Substitutions in a nanobody against an HTH gntR-type domain-containing protein

Target, HTH gntR-type domain-containing protein: MITLNDIITRHPTIVDLIEYIKTFPVGEYLPGEREVAEAVGWNRATIREHMRSIECFGHVVIKQGKPTKYVKGF

Starting nanobody, numbered sequentially along the chain: DVQLVESGGGLVQPGGSLRLSCAASESISGIVALAWYRQGPGEQRELVAVIFRGGGTYYADSVKGRFTISRDNAKNMVYLLMSNLRPEDTAVYYCNRNANGPWGQGTQVTVSS

Here is the predicted structure of the unmutated complex.
């Protein structure tokens, strides 16, 4: 079984996005992809890839045309 | 764990300015993100601003253009410069790196109407 710790080991930069997300209250919408990319200093594709990884472990919900929702604390 | 202590609150008139300070017990240079929150009377705590260690920022819509978050890694300080203050900015302000706590004492900002 692949865990979030396994993903962090392979892609340690995802920790920076996780720590950014943790500053937002659980249950709220995160800023849009462009705004997150600007704040973190990465391109949008990297933010998108990491957000999808985080979604796989149930921490966020991504829906087309809607902001990403932070649903489970780390 | 890093201890964060808020200060700089006070009583100000609408339109006034204050600078809040958040003193860290350890180096903040390795802390990825730091944020200010506030809780008004009878309200839930809300996120105000975030600063990423690379300098990127986020602001709640209610404070954009009026508040500025900054960090000074050499002094182990995070600041919130509040300008053009309004009565609705009245709250206890908290500094943290996690929206779920734990929380310090906070610093009271009161904007007289």
């Amino acid at each position: 079984m692949i865990t979030l710790n396994d993903i962090i080991t392979r892609h340690p930069t995802i920790v920076d996005l996780i720590e950014y997300i943790k500053t937002f209250p659980v249950g709220e919408y995160l800023p849009g992809e462009r705004e997150v990319a600007e704040a973190v200093g990465w391109n949008r594709a990297t933010i998108r890839e990491h957000m999808r990884s985080i979604e796989c472990f149930g921490h966020v919900v991504i829906k087309q045309g809607k902001p990403t929702k932070y649903v489970k604390g780390f | 764990d890093v201890q964060l202590v808020e200060s700089g609150g006070g009583l100000v008139q609408p339109g006034g300015s204050l600078r809040l300070s958040c003193a860290a017990s350890e180096s903040i240079s390795g802390i990825v993100a730091l944020a200010w929150y506030r809780q008004g009377p009878g309200e839930q705590r809300e996120l105000v601003a975030v600063i990423f260690r690379g300098g990127g920022t986020y602001y709640a819509d209610s404070v954009k253009g009026r508040f500025t978050i900054s960090r000074d890694n050499a002094k182990n300080m995070v600041y919130l410069l509040m300008s053009n203050l309004r009565p609705e900015d009245t709250a206890v302000y908290y500094c943290n790196r996690n929206a779920n706590g734990p929380w310090g004492q906070g610093t009271q900002v009161t904007v007289s109407s």

Every structure and every effect described here is computed by a model, and none has been measured in an experiment.

What happens when A33, a small residue in CDR1 of the starting nanobody (the first parent), becomes tryptophan, A33W?

Result: A33W is strongly disfavored by the calculation, and the parent stays as it was. In the parent, A33 only grazes the target's E19, Y20 and T23. With tryptophan there, the model no longer settles on a trustworthy placement of the two proteins, so no new contacts can be read. A likely reason is size: a large aromatic side chain replaces a single methyl group where the surfaces already sit close.

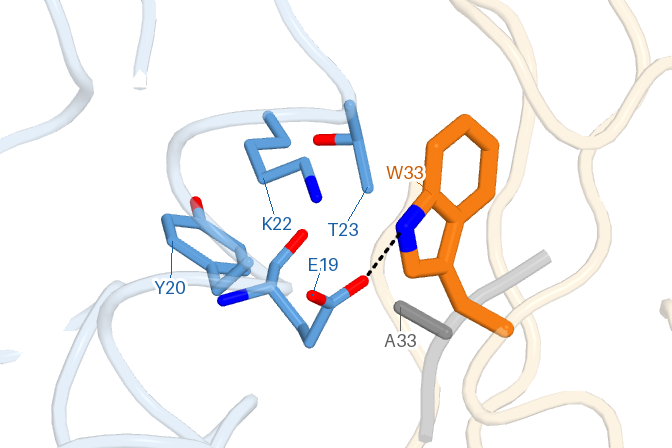
Close-up of A33W, with the old side chain in gray, the new one in orange and the target's E19, Y20, K22 and T23 in blue. Throughout, dashed lines are the polar contacts of just the one model drawn; a bond that most other predictions lack is treated as absent in the text.

Y58 sits in CDR2. What if its aromatic ring gives way to a negatively charged side chain, Y58E?

Result: Computed binding goes down sharply, so the parent is unchanged. Y58 lies against the target's F24, P31 and E35 in the parent. The model finds no reliable arrangement for the mutant, which leaves its contacts unknown. The inference is that a charged side chain is a poor replacement for an aromatic ring beside the nonpolar F24 and P31.

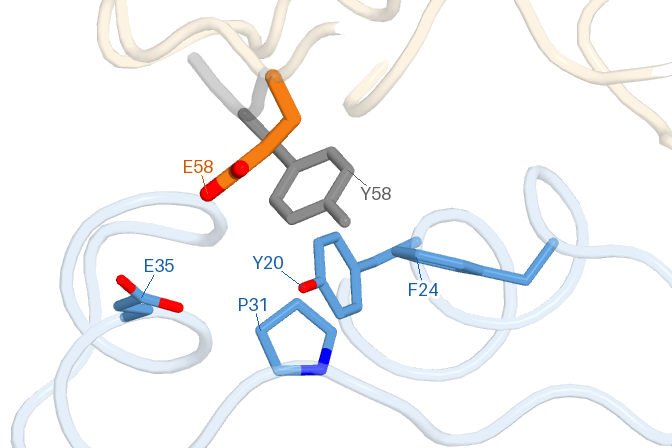
Close-up of Y58E with the target's Y20, F24, P31 and E35.

Next to A33 in CDR1 is V32, a modest nonpolar residue. Does a larger aromatic side chain suit this position, V32Y?

Result: V32Y is expected to hurt, and by a wide margin; valine is kept. The parent's V32 rests against D16 and E19 of the target. Once tyrosine takes its place, the predicted complex loses its well-defined pose. Tyrosine is much bulkier than valine, and that extra size may be more than this part of the interface can take.

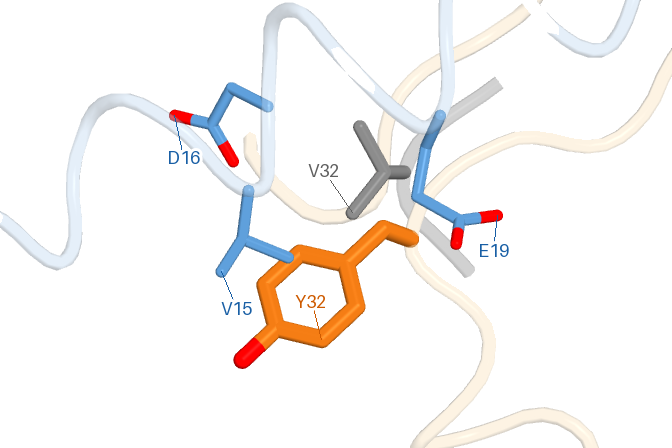
Close-up of V32Y with the target's V15, D16 and E19.

G56, in CDR2, has no side chain at all. What does a large aromatic one do there, G56Y?

Result: The calculation strongly disfavors this mutant, and G56 remains in the parent. The glycine comes only marginally close to the target's A39. With tyrosine, the model can't place the nanobody on the target with any confidence. A plausible reading is that the space beside A39 is too limited for such a big side chain, although without a dependable pose this can't be checked.

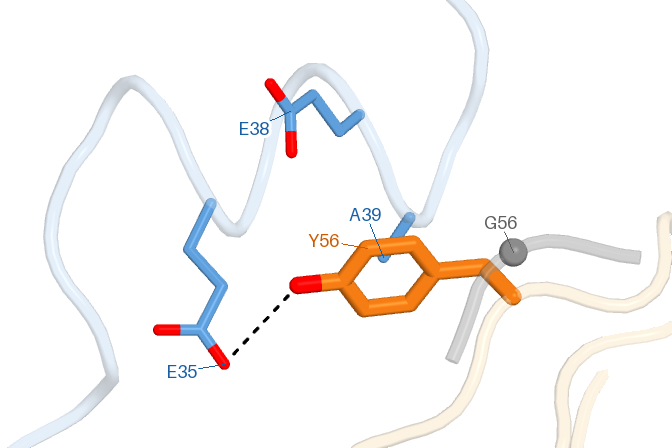
Close-up of G56Y with the target's E35, E38 and A39.

N100 is in CDR3. What changes when its neutral side chain is swapped for a negatively charged one of nearly the same size, N100D?

Result: Computed binding goes up, a plain gain, and N100D is carried forward into the parent. The contacts don't explain it: both the old asparagine and the new aspartate merely skim the target's V26. One possibility is a longer-range attraction between the new negative charge and positive charge on the target, whose K22 lies against the neighboring A99. That remains a tentative inference, since no direct contact between D100 and K22 appears.

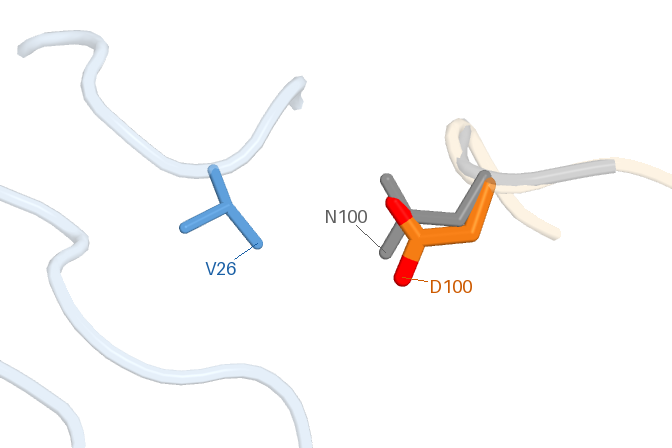
Close-up of N100D with the target's V26.

With D100 now in the parent, Y58 in CDR2 comes up again. Can a small, polar, uncharged side chain do the tyrosine's job, Y58N?

Result: Y58N is strongly disfavored by the calculation, so tyrosine stays. The parent's Y58 presses against the target's F24 and P31. The asparagine keeps only slight contact with Y20, F24, P31 and E35. Elsewhere, the nanobody's A33 now rests on Y20, but this doesn't make up for the change. Asparagine carries no charge, so charge alone can't be what counts at this position; the loss of the large aromatic ring is the likelier cause.

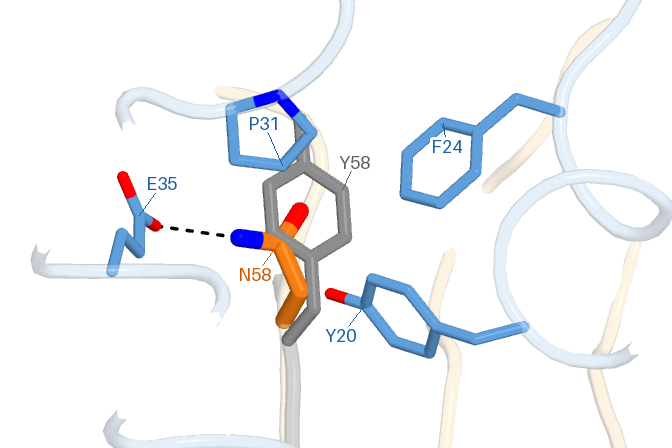
Close-up of Y58N with the target's Y20, F24, P31 and E35.

What if G56 in CDR2 receives a long, positively charged side chain, G56R?

Result: This substitution is expected to hurt badly, and the parent keeps its glycine. That may seem surprising, because R56 does find partners: its side chain hydrogen-bonds to the backbone of the target's E38 and lies along E38 and A39. At the same time, the nanobody's V50 loses its packing on Y20, and F52 loses its packing on D16. The new side chain's bulk probably disturbs these neighbors, at a cost the added contacts don't cover.

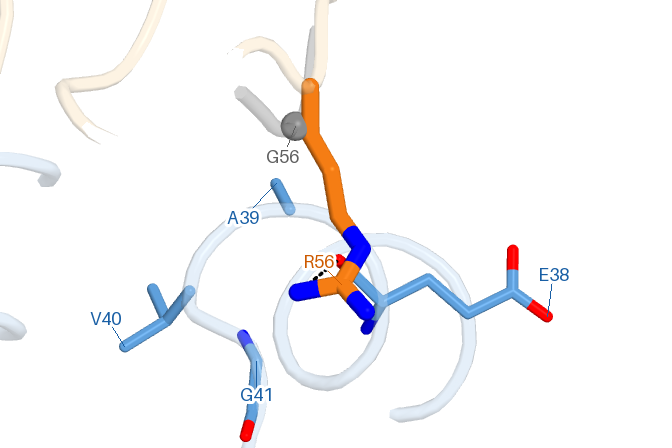
Close-up of G56R with the target's E38, A39, V40 and G41.

A35 belongs to CDR1. How does the complex respond to a longer, negatively charged side chain there, A35E?

Result: Computed binding drops by a large amount, and alanine is retained. In the parent, A35 sits snugly against T23 of the target. The glutamate mutant yields no placement the model trusts, so the fate of that contact is unknown. A small nonpolar residue has been replaced by a larger charged one, and either the size or the charge could be at fault; this mutant can't separate them.

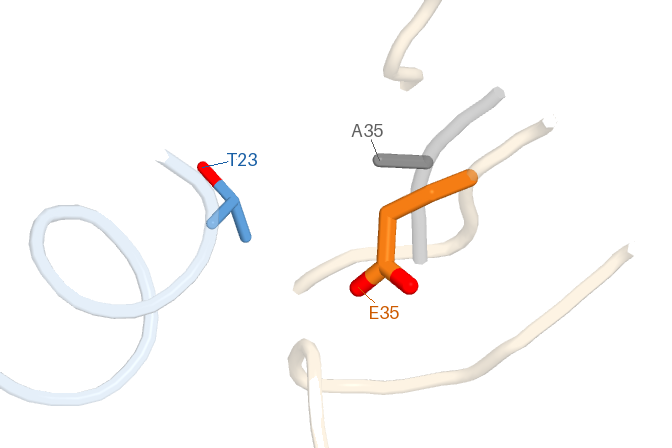
Close-up of A35E with the target's T23.

F52 is an aromatic residue in CDR2. What does adding a single hydroxyl group do, F52Y?

Result: F52Y is heavily disfavored by the calculation, so the parent holds on to phenylalanine. F52 packs against the target's D16, A39 and V40. The tyrosine instead touches Y20 and A39, and the nanobody's V50 loses its own packing on Y20. Size barely changes in this swap, so the added polarity is the more likely problem, perhaps because it fits poorly in a largely nonpolar setting.

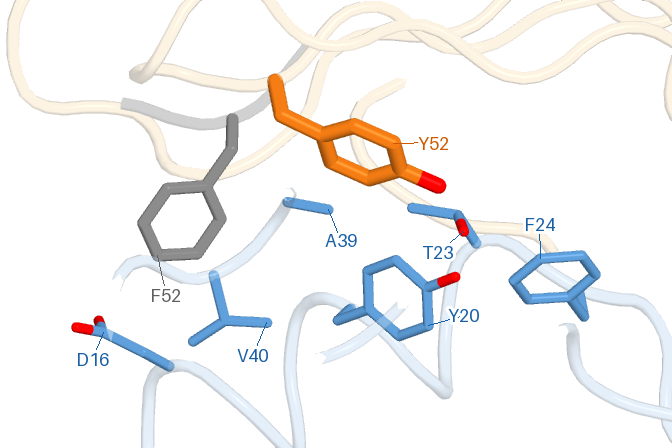
Close-up of F52Y with the target's D16, Y20, T23, F24, A39 and V40.

D100 in CDR3 has little direct contact with the target. Would a large aromatic side chain serve better than the aspartate, D100W?

Result: Computed binding falls steeply, and D100 stays in the parent. The mutant does gain surface: W100 covers the target's K22, where D100 had only brushed V26, and the nanobody's N98 also comes to rest on K22. In exchange, A99 loses its packing on T23. Tryptophan brings bulk and removes the negative charge, and either may contribute to the predicted loss.

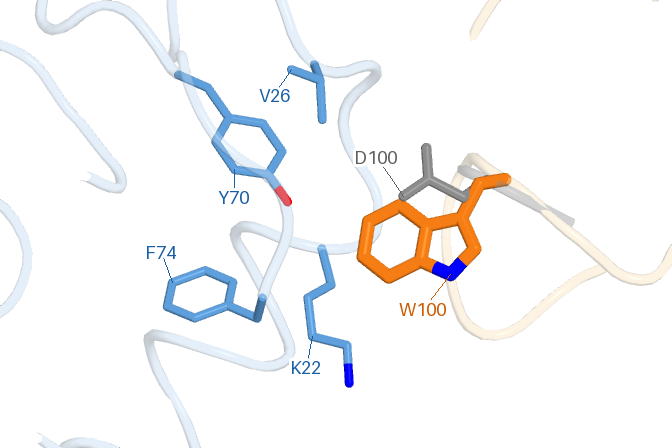
Close-up of D100W with the target's K22, V26, Y70 and F74.

A99, also in CDR3, lies in the heart of the contact. Is there room for a slightly larger nonpolar side chain, A99V?

Result: The mutant is expected to bind much more weakly, and the parent keeps alanine. A99's backbone pairs with the backbone of the target's K22 through a hydrogen bond, while the residue packs on T23, F24 and P25. Valine preserves the hydrogen bond and the packing on F24 and P25 but loses T23. Since both residues are nonpolar, the extra size is the natural suspect.

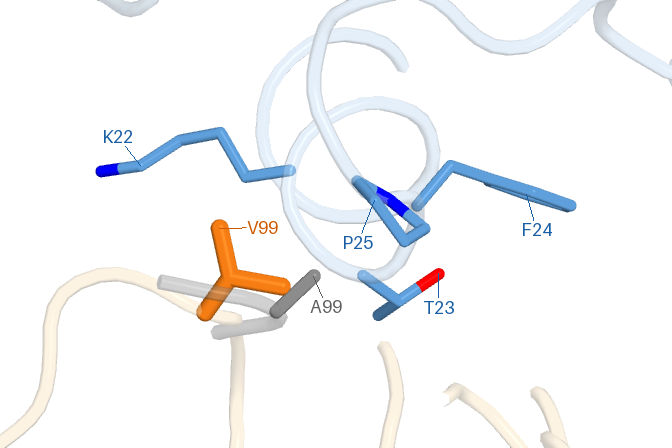
Close-up of A99V with the target's K22, T23, F24 and P25.

What does the smallest possible side chain do at G56 in CDR2, G56A?

Result: Even this is strongly disfavored by the calculation, and the glycine stays. A56 packs on the target's A39, a closer contact than the glycine makes. Yet three of the nanobody's other contacts disappear: A35 on T23, V50 on Y20 and F52 on D16. It appears that one added methyl group is enough to upset the fit of the residues around it.

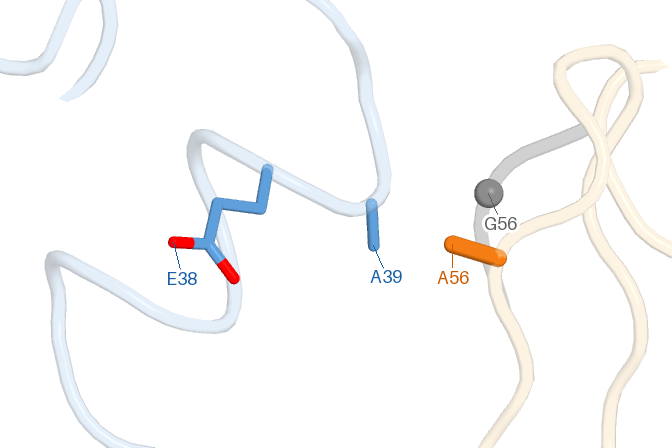
Close-up of G56A with the target's E38 and A39.

Back at F52 in CDR2, what if the flat aromatic ring is replaced by a flexible, nonpolar chain, F52M?

Result: Computed binding goes up by a large margin, and F52M joins N100D in the parent. F52's packing on the target's D16, A39 and V40 is replaced by M52's packing on Y20. Around it, the nanobody's A33 gains E19, Y58 gains Y20 and N98 gains K22, though A99 gives up T23. Methionine's flexibility may let the surrounding residues settle better while keeping the position nonpolar, which the hydroxyl of tyrosine did not.

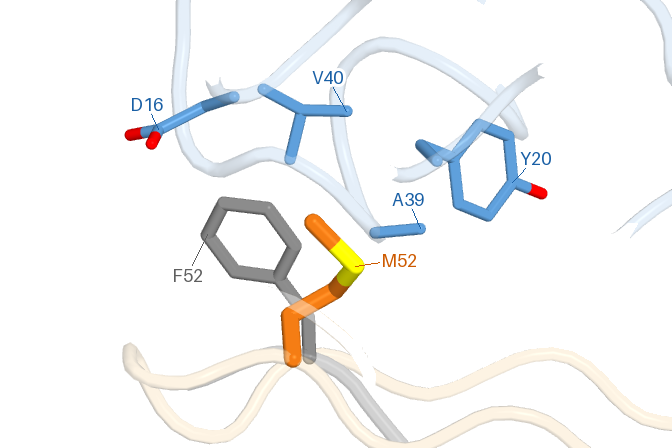
Close-up of F52M with the target's D16, Y20, A39 and V40.

With M52 in place, does G56 in CDR2 accept a negatively charged side chain, G56E?

Result: No improvement is predicted; G56E is disfavored by a wide margin and the parent is unchanged. The glycine sits at the fringe of the target's E38 and A39, whereas E56 packs on A39 and G41. Repulsion from the nearby E38 might play a part, but the positively charged arginine was also predicted to do badly here. Size is the reason that fits both.

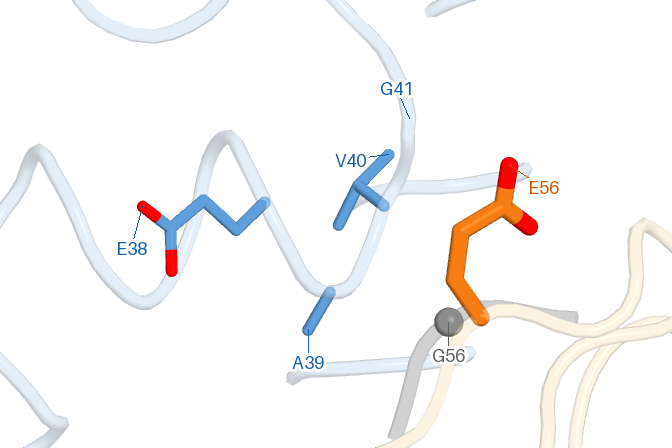
Close-up of G56E with the target's E38, A39, V40 and G41.

And a branched, purely nonpolar side chain at the same glycine, G56I?

Result: Computed binding again goes down a long way, so G56 is kept. I56 packs on the target's E38 and A39, and the nanobody's A99 regains T23. Against that, A33 loses E19, Y58 loses Y20, and the salt bridge between the nanobody's K64 and the target's E35 is gone. As with the smaller alanine, the side chain's bulk seems to cost more elsewhere than it earns locally.

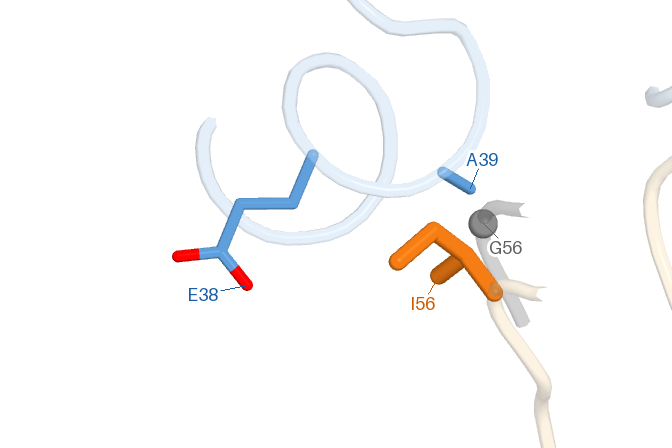
Close-up of G56I with the target's E38 and A39.

Y58 in CDR2 has an aromatic ring and a hydroxyl group. Does the hydroxyl matter, Y58F?

Result: The calculation sees essentially no difference, and the parent keeps its tyrosine. Both side chains pack on the target's Y20, F24 and P31. The matching contacts suggest that the ring does the work here and that the hydroxyl adds little to predicted binding.

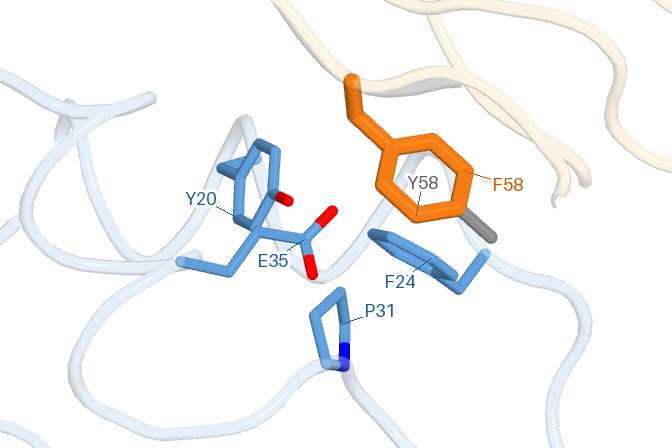
Close-up of Y58F with the target's Y20, F24, P31 and E35.

R97 is at the start of the CDR3 region. What if its long, positively charged side chain is cut back to a short polar one, R97T?

Result: Computed binding stays about level, so R97 remains. Before and after, the residue makes only glancing contact with the target's T23. With so little at stake in the interface, it makes sense that neither the lost charge nor the lost length registers.

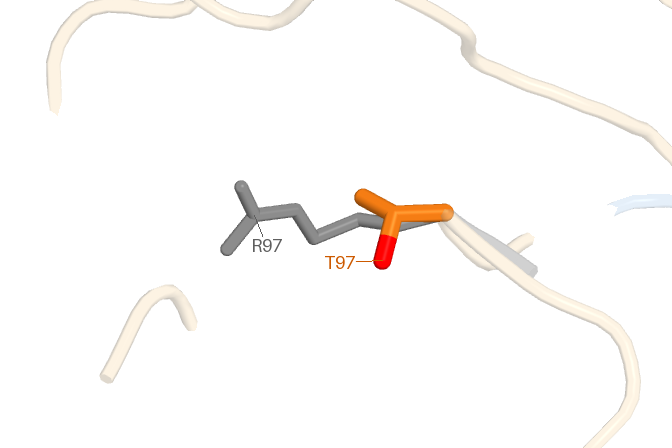
Close-up of R97T, where no target residue is close enough to be drawn.

Y59 follows Y58 in CDR2. Could a positively charged side chain find a partner in the target's acidic surface, Y59K?

Result: The substitution is expected to make no real difference, and the parent stays as it is. Y59 is at the margin of the interface, just within reach of the target's E35, and K59 is no closer. Opposite charges could attract here, but no salt bridge forms in the model, which fits the flat outcome.

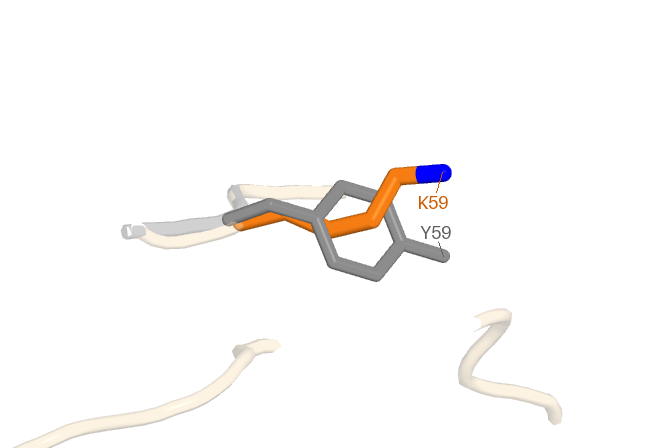
Close-up of Y59K, where no target residue is close enough to be drawn.

The best design overall carries two substitutions, N100D and F52M, and is predicted to bind far better than the starting nanobody: DVQLVESGGGLVQPGGSLRLSCAASESISGIVALAWYRQGPGEQRELVAVIMRGGGTYYADSVKGRFTISRDNAKNMVYLLMSNLRPEDTAVYYCNRNADGPWGQGTQVTVSS

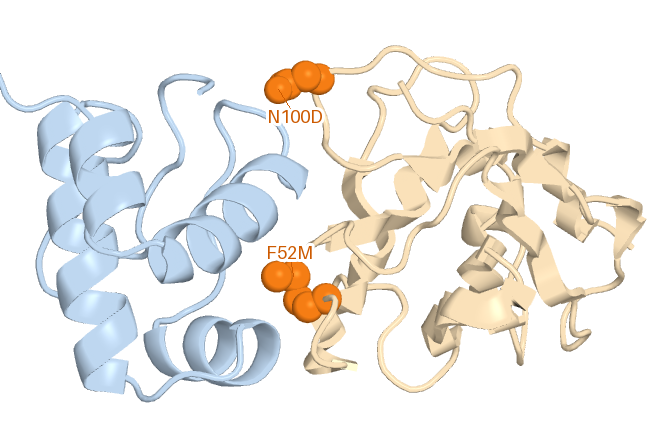
The whole final complex, with the target in pale blue, the nanobody in pale orange and the side chains that differ from the start shown as orange spheres.

What does this target want from a binder? The predictions favor a close, mostly nonpolar fit over the target's helix residues D16, E19, Y20 and T23 and the neighboring loop at F24, P25 and P31, held in place by a few polar links.

At position 58, they favor an aromatic ring against Y20, F24 and P31: tyrosine and phenylalanine come out alike, while asparagine and glutamate do badly. At position 52, they favor flexible, nonpolar methionine over phenylalanine, and phenylalanine over the more polar tyrosine. At position 99, small alanine is preferred to valine, and its backbone hydrogen bond to K22 is present either way.

The polar links are R53's salt bridge with D16, K64's salt bridge with E35 and the hydrogen bond from Y37's side chain to the backbone of T23. None of these three nanobody residues was varied, so keeping them is sensible, but their importance is inferred from the contacts alone.

The clearest warning concerns position 56. Alanine, isoleucine, glutamate, arginine and tyrosine are all predicted to be much worse than glycine, even when they add contacts of their own. Bulk is also best avoided at positions 32, 33 and 35 in CDR1, though each rests on a single mutant, and the one at 35 brought in charge as well. At position 100, aspartate is favored over asparagine and tryptophan, for reasons the contacts leave open. Positions 59 and 97, at the edge, tolerated the one change each received.

The broader lesson is that a new contact isn't a gain in itself: the predictions favor substitutions that let the surrounding residues keep, or improve, their own fit.